The target is the hemerythrin domain-containing protein from Chitinilyticum.

Target sequence: MKRSPELIHFSREHHPALVLAKRIQRAQDGDLDALLPSAAFLDELERHFAAEEAQFALQLGGLAQLASRFNAEHASLRALMHKLHAGDVTALPEFGLLLEAHVRFEERELFPALEADVDGETGFFNSLLNRQGKSPGSAGVAVEV

Starting minibinder sequence: QEKSAEELLAEAEKALEEALKSGKISESTYRWYKEFWEEILKDEPEEEKKEDLEMFLRIIRSL

Predicted structure:
């Protein structure tokens, strides 16, 4: 099986994230301070989240449950990253657990749905555009469903 | 049909070595993947190892 070309760089970027998450979960209490991620790592992780959000925006419009989880987990991780940027090592245990769970969510649930839905999203938008014989309010009602 | 984590690891390492030999990745990139994979897979239960190795294979086979 192959990952779609447009997703492969995100899956590659998941490797350093999983390593950090695993190290945090395996660490004993006295070792957590040494696992505080660098500002450069946190900045790269923020860029990773921003790139995913930009690339997936249209597809997530049709995947409401996955979109809700994707956005909620990014928001929760960003809140923890803010604390880690401030040197708050007490955020590390929750960050490690959520980061691993989020990467697994993306690799096992989100990315497969994005890969399967490419033609479906195109067909949905084309079907919506072909219904232009109705008022713009009909398009707004379609969003309601 | 269902491969063990050991079988999947052997496939992933073979695919990574082929990518190195064909020039698709540098030796530093090869070591990067090997080190990250070892750390990720360490102490994982069988099912988690299989899922991570399938991810690794998807990446390497897409190069």

All structures here are computed rather than measured, so every effect on binding should be read as a prediction.

## Step 1: Positions 48 and 52

The binder's Glu48 is swapped to Gln and its Asp52 to Tyr. Glu48 forms a salt bridge with target Lys22, near target Glu100, while Asp52 pairs with target Arg104. Binding is evaluated for the two swaps, which are predicted to hurt it greatly. The variant cannot be placed reliably on the target, so its contacts are unknown. Removing acids that face basic residues is a plausible cause, and the starting design is kept.

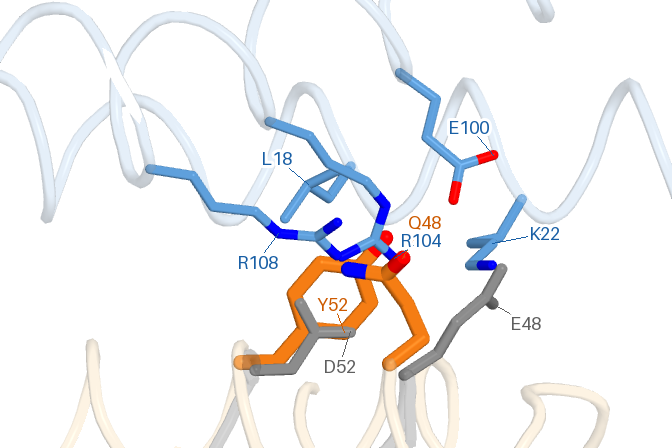
Glu48 to Gln and Asp52 to Tyr, overlaid on the earlier pose, with old side chains gray, new ones orange and target Lys22, Glu100, Arg104 and Arg108 blue. Here and below, any dashes link polar atoms that lie close in one sampled model; the text goes by what most predictions agree on, which may be fewer bonds.

## Step 2: Position 48

Glu48 to Phe replaces the binder's partner for target Lys22 with an aromatic ring. With this swap in place, predicted binding is far weaker than for the starting design. No dependable binding geometry emerges, but a bulky, uncharged group probably suits these basic surroundings poorly. Glu48 stays.

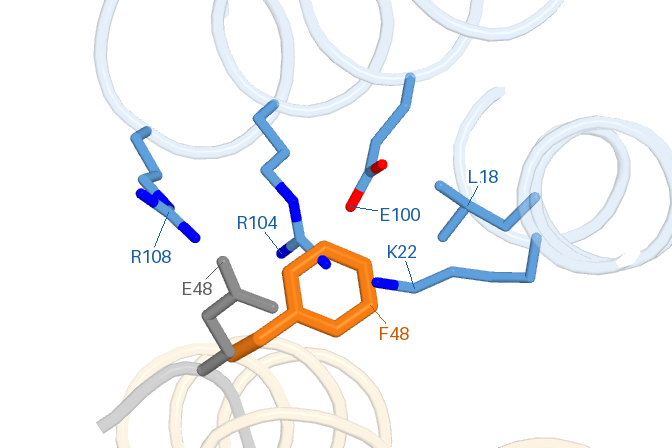
Glu48 to Phe, overlaid on the earlier pose beside target Lys22, Glu100, Arg104 and Arg108.

## Step 3: Positions 36 and 58

The swaps are Phe36 to Ser and Arg58 to Glu. Phe36, in the binder's second helix, rests against target His15, Pro16 and Val19. Arg58, in the third, lies against target Met1 and the similarly charged Arg3. The variant is expected to bind more tightly than the starting design, and both swaps are carried forward.

Ser36 still touches target His15, while Glu58 contacts target Lys2 and hydrogen bonds to the Arg3 backbone. Binder Glu48 gains a salt bridge to target Arg108, and binder Ile59 and Ser62 reach target Arg12, although some second-helix contacts disappear. Relief of repulsion near Arg3 may explain the gain, but neither swap is tested alone.

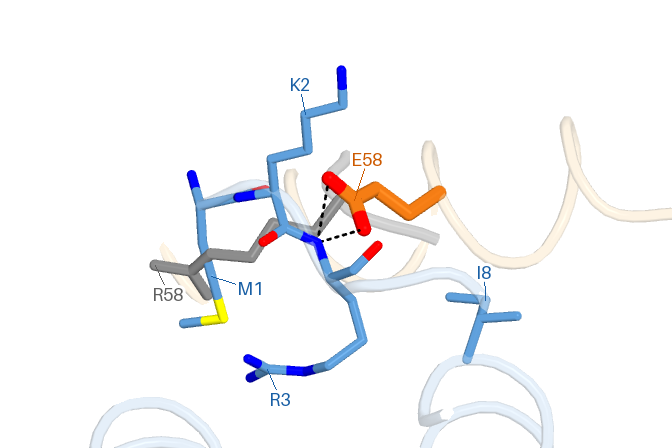
Arg58 to Glu beside target Met1, Lys2, Arg3 and Ile8.

## Step 4: Positions 42 and 58

Lys42 to Gly is combined with Glu58 to Tyr. The binder's loop residue Lys42 leans on target Arg26 and makes a backbone hydrogen bond with it, while Glu58 meets target Lys2 and Arg3. Carrying both swaps, the design is predicted to be a weaker binder than the best design so far, and neither is kept.

Tyr58 spreads across target Met1, Lys2 and Arg3, but Gly42 only grazes Arg26. A looser loop or the lost negative charge at position 58 could be responsible.

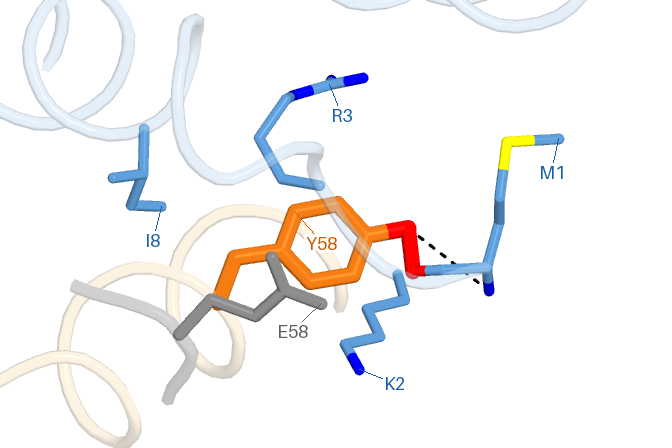
Glu58 to Tyr beside target Met1, Lys2, Arg3 and Ile8.

## Step 5: Positions 51 and 56

Glu51 to Lys and Phe56 to Met alter the binder's third helix, where Glu51 forms a salt bridge with target Arg108 and Phe56 touches target His15. Against the best design so far, the computed outcome is about flat for binding, and the swaps are not adopted.

Met56 keeps the His15 contact, and Lys51 brings a like charge next to Arg108. Binder Asp52 picks up a salt bridge to that arginine, which may offset the charge reversal.

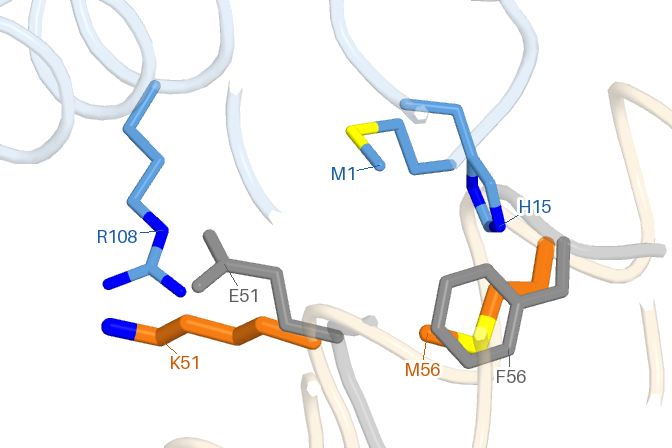
Glu51 to Lys and Phe56 to Met with target Met1, His15 and Arg108.

## Step 6: Position 55

Met55 to Arg changes a third-helix residue that lies against target Glu107. The variant is predicted to show stronger binding than the best design so far, and Arg55 is carried forward.

The arginine forms a salt bridge with Glu107, hydrogen bonds to the backbone of target Met1 and touches target Arg3 and Ser11. These polar interactions, which methionine did not supply, seem to outweigh the nearby positive charge of Arg3.

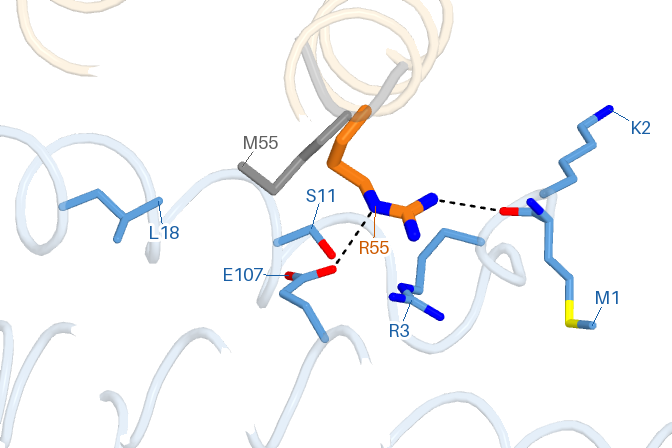
Met55 to Arg among target Met1, Arg3, Ser11 and Glu107.

## Step 7: Position 48

Glu48 to Phe is tried in the updated binder, where Glu48 pairs with target Arg108. On evaluation, the swap is predicted to hurt binding severely, and it is dropped. Phe48 lies against Arg108, but the salt bridge is gone, and binder Glu51 loses its close packing with the same arginine. Contact from a ring appears to be a poor substitute for charge pairing here.

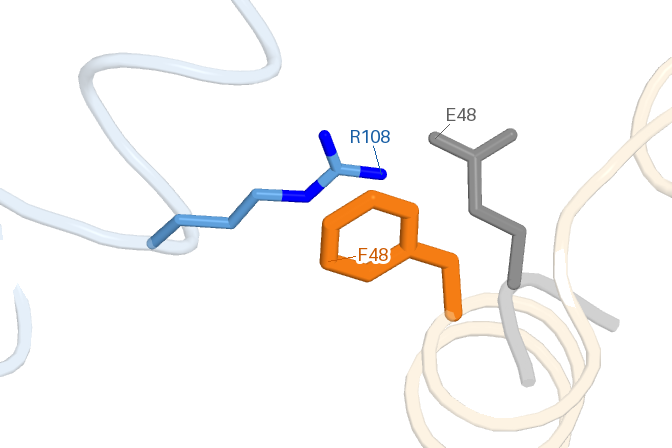
Glu48 to Phe beside target Arg108.

## Step 8: Positions 31 and 48

Arg31 to Asn accompanies Glu48 to Phe. Arg31, in the binder's second helix, has no persistent target contact, whereas Glu48 pairs with target Arg108. With these swaps in place, modelled binding is much weaker than for the best design so far, and both are discarded. Asn31 also makes no lasting contact and Phe48 rests on Arg108, so the missing salt bridge is the likelier cause.

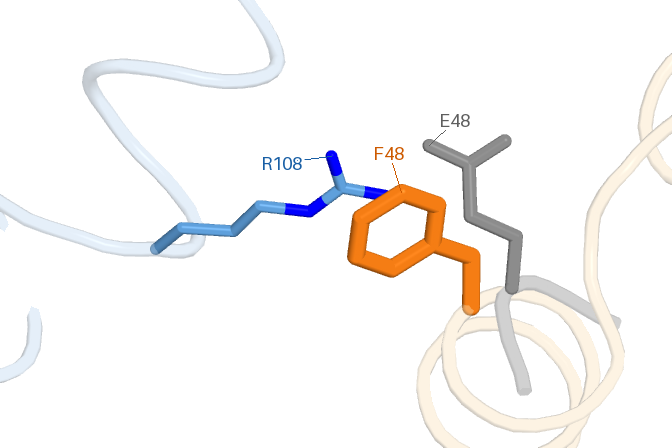
Glu48 to Phe with target Arg108.

## Step 9: Positions 33 and 39

Tyr33 to Phe and Glu39 to Ile both fall in the binder's second helix. Tyr33 only brushes target Arg12, while Glu39 forms salt bridges with target Arg23 and Arg26. By prediction, the variant should bind more tightly than the best design so far, and both swaps are carried forward.

Phe33 settles against target His15. Ile39 contacts target Val19 and Arg23 and retains the backbone hydrogen bond to Arg26. Binder Ile59 also reaches His15, while binder Arg55 shifts from target Met1 and Arg3 toward Arg104 and lies against Glu107. Better nonpolar packing may more than repay the lost salt bridges, though the two swaps cannot be credited separately.

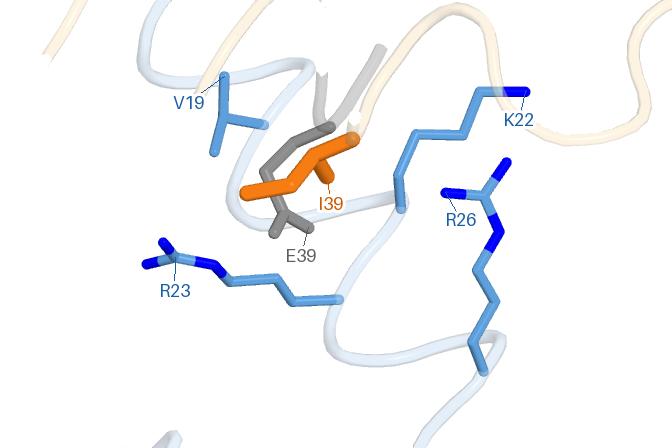
Glu39 to Ile among target Val19, Lys22, Arg23 and Arg26.

## Step 10: Positions 48 and 55

Glu48 to Phe is paired with Arg55 to Asn. Glu48 bridges to target Arg108, and Arg55 touches target Glu107 near Arg104. Carrying these swaps, the design is expected to be a far weaker binder than the best design so far, and it is set aside. Its placement is too uncertain to assign contacts. Phe48 alone is very costly in earlier steps, so little can be inferred about Asn55.

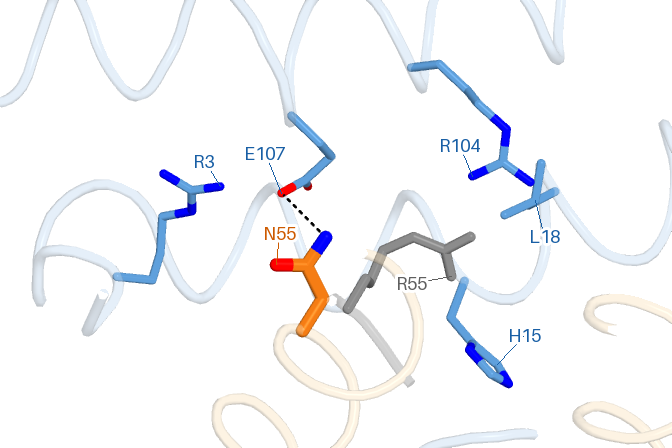
Arg55 to Asn with target Arg3, His15, Leu18, Arg104 and Glu107.

## Step 11: Positions 29 and 55

The swaps are Thr29 to Glu and Arg55 to Asn. Thr29, in the binder's second helix, does not consistently touch the target, while Arg55 rests on target Glu107. Relative to the best design so far, the computed outcome is negative for binding, and neither swap is kept.

Glu29 finds no stable partner, Asn55 scarcely reaches target Ser11 and Glu107, and binder Ser36 and Ile59 lose their packing against target His15. The shorter, neutral side chain at position 55 is the likely cause, although an effect of Glu29 is not excluded.

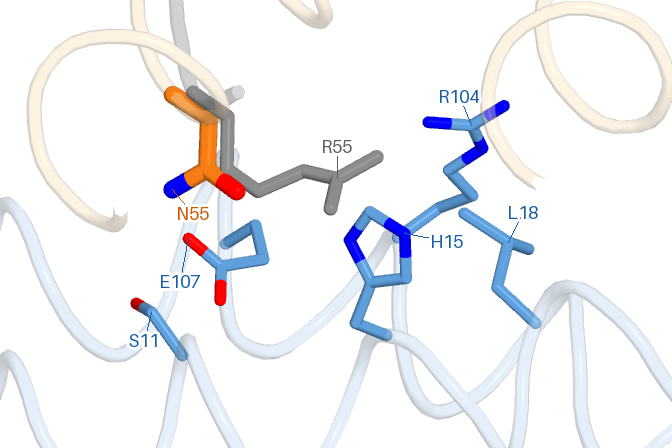
Arg55 to Asn with target Ser11, His15, Leu18, Arg104 and Glu107.

## Step 12: Positions 6 and 48

Glu6 to Ala joins Glu48 to Phe. Glu6, in the binder's first helix, has no regular target contact, and Glu48 pairs with target Arg108. The variant is predicted to show much weaker binding than the best design so far and is not retained. Its position on the target is unresolved, but the result matches that of Phe48 alone.

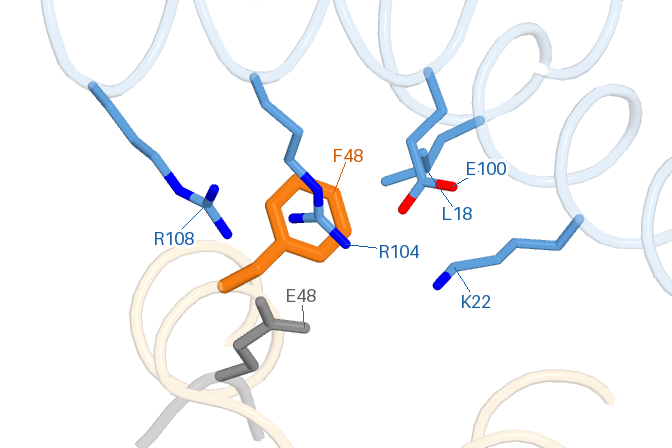
Glu48 to Phe, superimposed on the earlier pose near target Lys22, Glu100, Arg104 and Arg108.

## Step 13: Positions 1 and 48

Gln1 to Ser is made together with Glu48 to Phe. Gln1, at the binder's N terminus, makes no sustained target contact, while Glu48 bridges to target Arg108. Binding is computed for the pair, which hurts it greatly, and both swaps are dropped.

Ser1 remains unengaged, Phe48 lies on Arg108, and binder Glu44 loses its salt bridge to target Arg104. Disrupted charge pairing along this basic patch is again the probable reason.

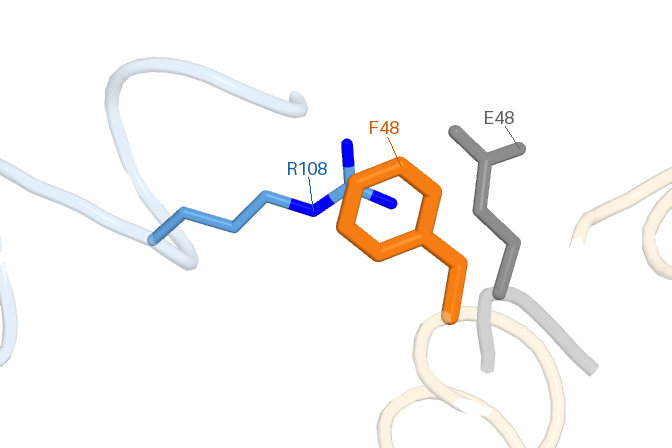
Glu48 to Phe next to target Arg108.

## Step 14: Positions 39 and 44

The swaps are Ile39 to Tyr and Glu44 to Arg. Ile39 contacts target Val19, Arg23 and Arg26, and the binder's loop residue Glu44 forms salt bridges with target Lys22 and Arg104, near Glu100. With both in place, predicted binding is far weaker than for the best design so far, which stays unchanged.

The modelled arrangement is too doubtful to interpret. Arg44 would put a positive charge between basic residues and Tyr39 may be too bulky, so either could contribute.

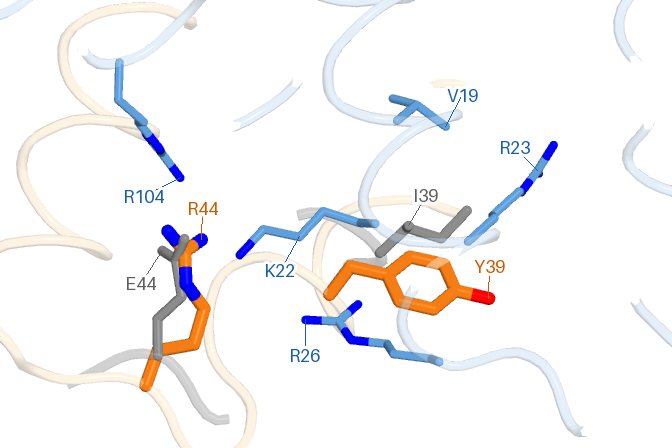
Ile39 to Tyr and Glu44 to Arg, overlaid on the earlier pose with target Val19, Lys22, Arg23, Arg26 and Arg104.

## Step 15: Positions 51 and 62

Glu51 to Gln and Ser62 to Asp modify the binder's third helix. Glu51 forms a salt bridge with target Arg108, and Ser62 hydrogen bonds to target Arg12. The variant is expected to bind less tightly than the best design so far and is not adopted.

Gln51 hydrogen bonds to Arg108, Asp62 touches target Ile8 and forms a salt bridge with Arg12, and binder Ile59 loses target His15. These contacts do not clearly explain the decline, particularly since the variant containing Lys51 is tolerated in step 5.

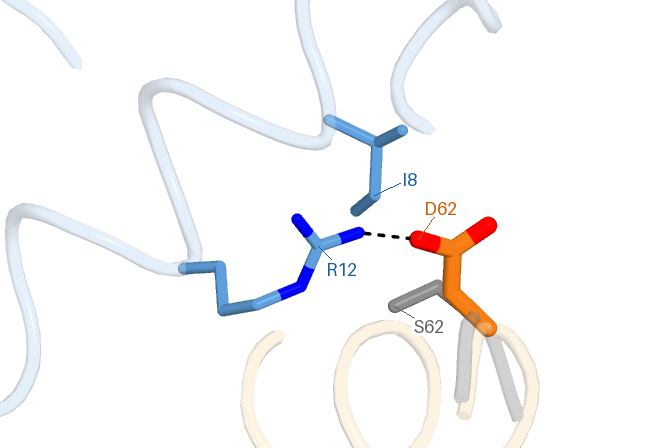
Ser62 to Asp beside target Ile8 and Arg12.

## Step 16: Positions 39 and 48

Ile39 to Asp is combined with Glu48 to Asp. Ile39 sits against target Val19 and Arg23, and Glu48 pairs with target Arg108. Compared with the best design so far, the computed outcome is strongly negative for binding, and both swaps are discarded.

Asp39 gains a salt bridge to Arg23 but loses Val19, while Asp48 keeps the bridge to Arg108. Charge pairing alone therefore seems insufficient. Lost nonpolar contact at position 39, shorter reach at position 48, or both may be responsible.

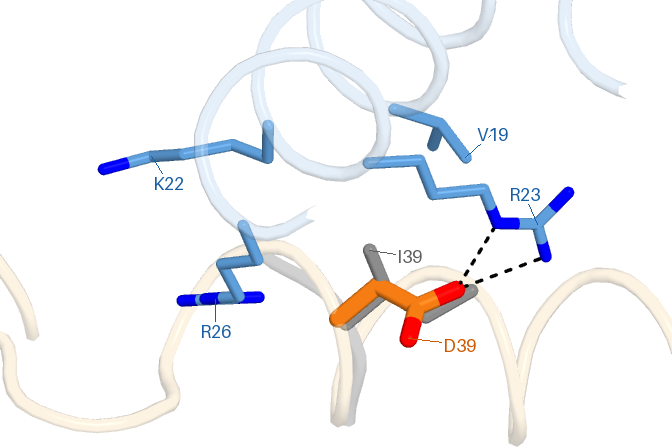
Ile39 to Asp among target Val19, Lys22, Arg23 and Arg26.

## The resulting design

The overall best design is that of step 9, which is predicted to bind far better than the start. It carries Tyr33 to Phe, Phe36 to Ser, Glu39 to Ile, Met55 to Arg and Arg58 to Glu.

Final sequence: QEKSAEELLAEAEKALEEALKSGKISESTYRWFKESWEIILKDEPEEEKKEDLERFLEIIRSL

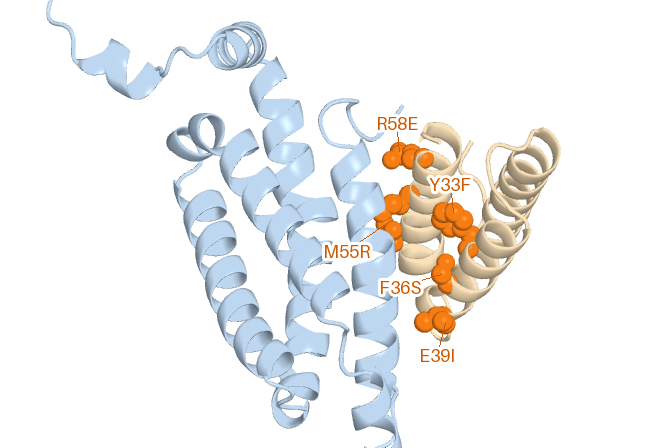
The whole final complex, with the target pale blue, the binder pale orange and side chains that differ from the start as orange spheres.

## What the predictions favor

The predictions favor acidic binder residues facing the target's basic patch: Glu44 for target Lys22 and Arg104, Asp52 for Arg104, and Glu48 and Glu51 for Arg108. The evidence is strongest for Glu48, while position 51 appears more tolerant. Position 55, beside target Glu107, favors the long, positively charged arginine, the only gain traced to a single swap.

Along the target helix from Ser11 to Val19, the modelled interface is largely nonpolar, carried by binder Trp32, Phe33, Ile39, Ile40, Phe56 and Ile59. The binder's small polar Ser36 and Ser62 hydrogen bond to target His15 and Arg12, respectively. Its Lys42 meets target Arg26, and its acidic Glu58 faces target Lys2 and Arg3.

The clearest thing to avoid is Phe at binder position 48. Paired swaps also argue, less directly, against Arg at 44 or 58, Tyr at 39, 52 or 58, Gly at 42, Asn at 55 and Asp at 39, 48 or 62. On this target, a new salt bridge does not ensure better predicted binding, especially when nonpolar contact is lost alongside it.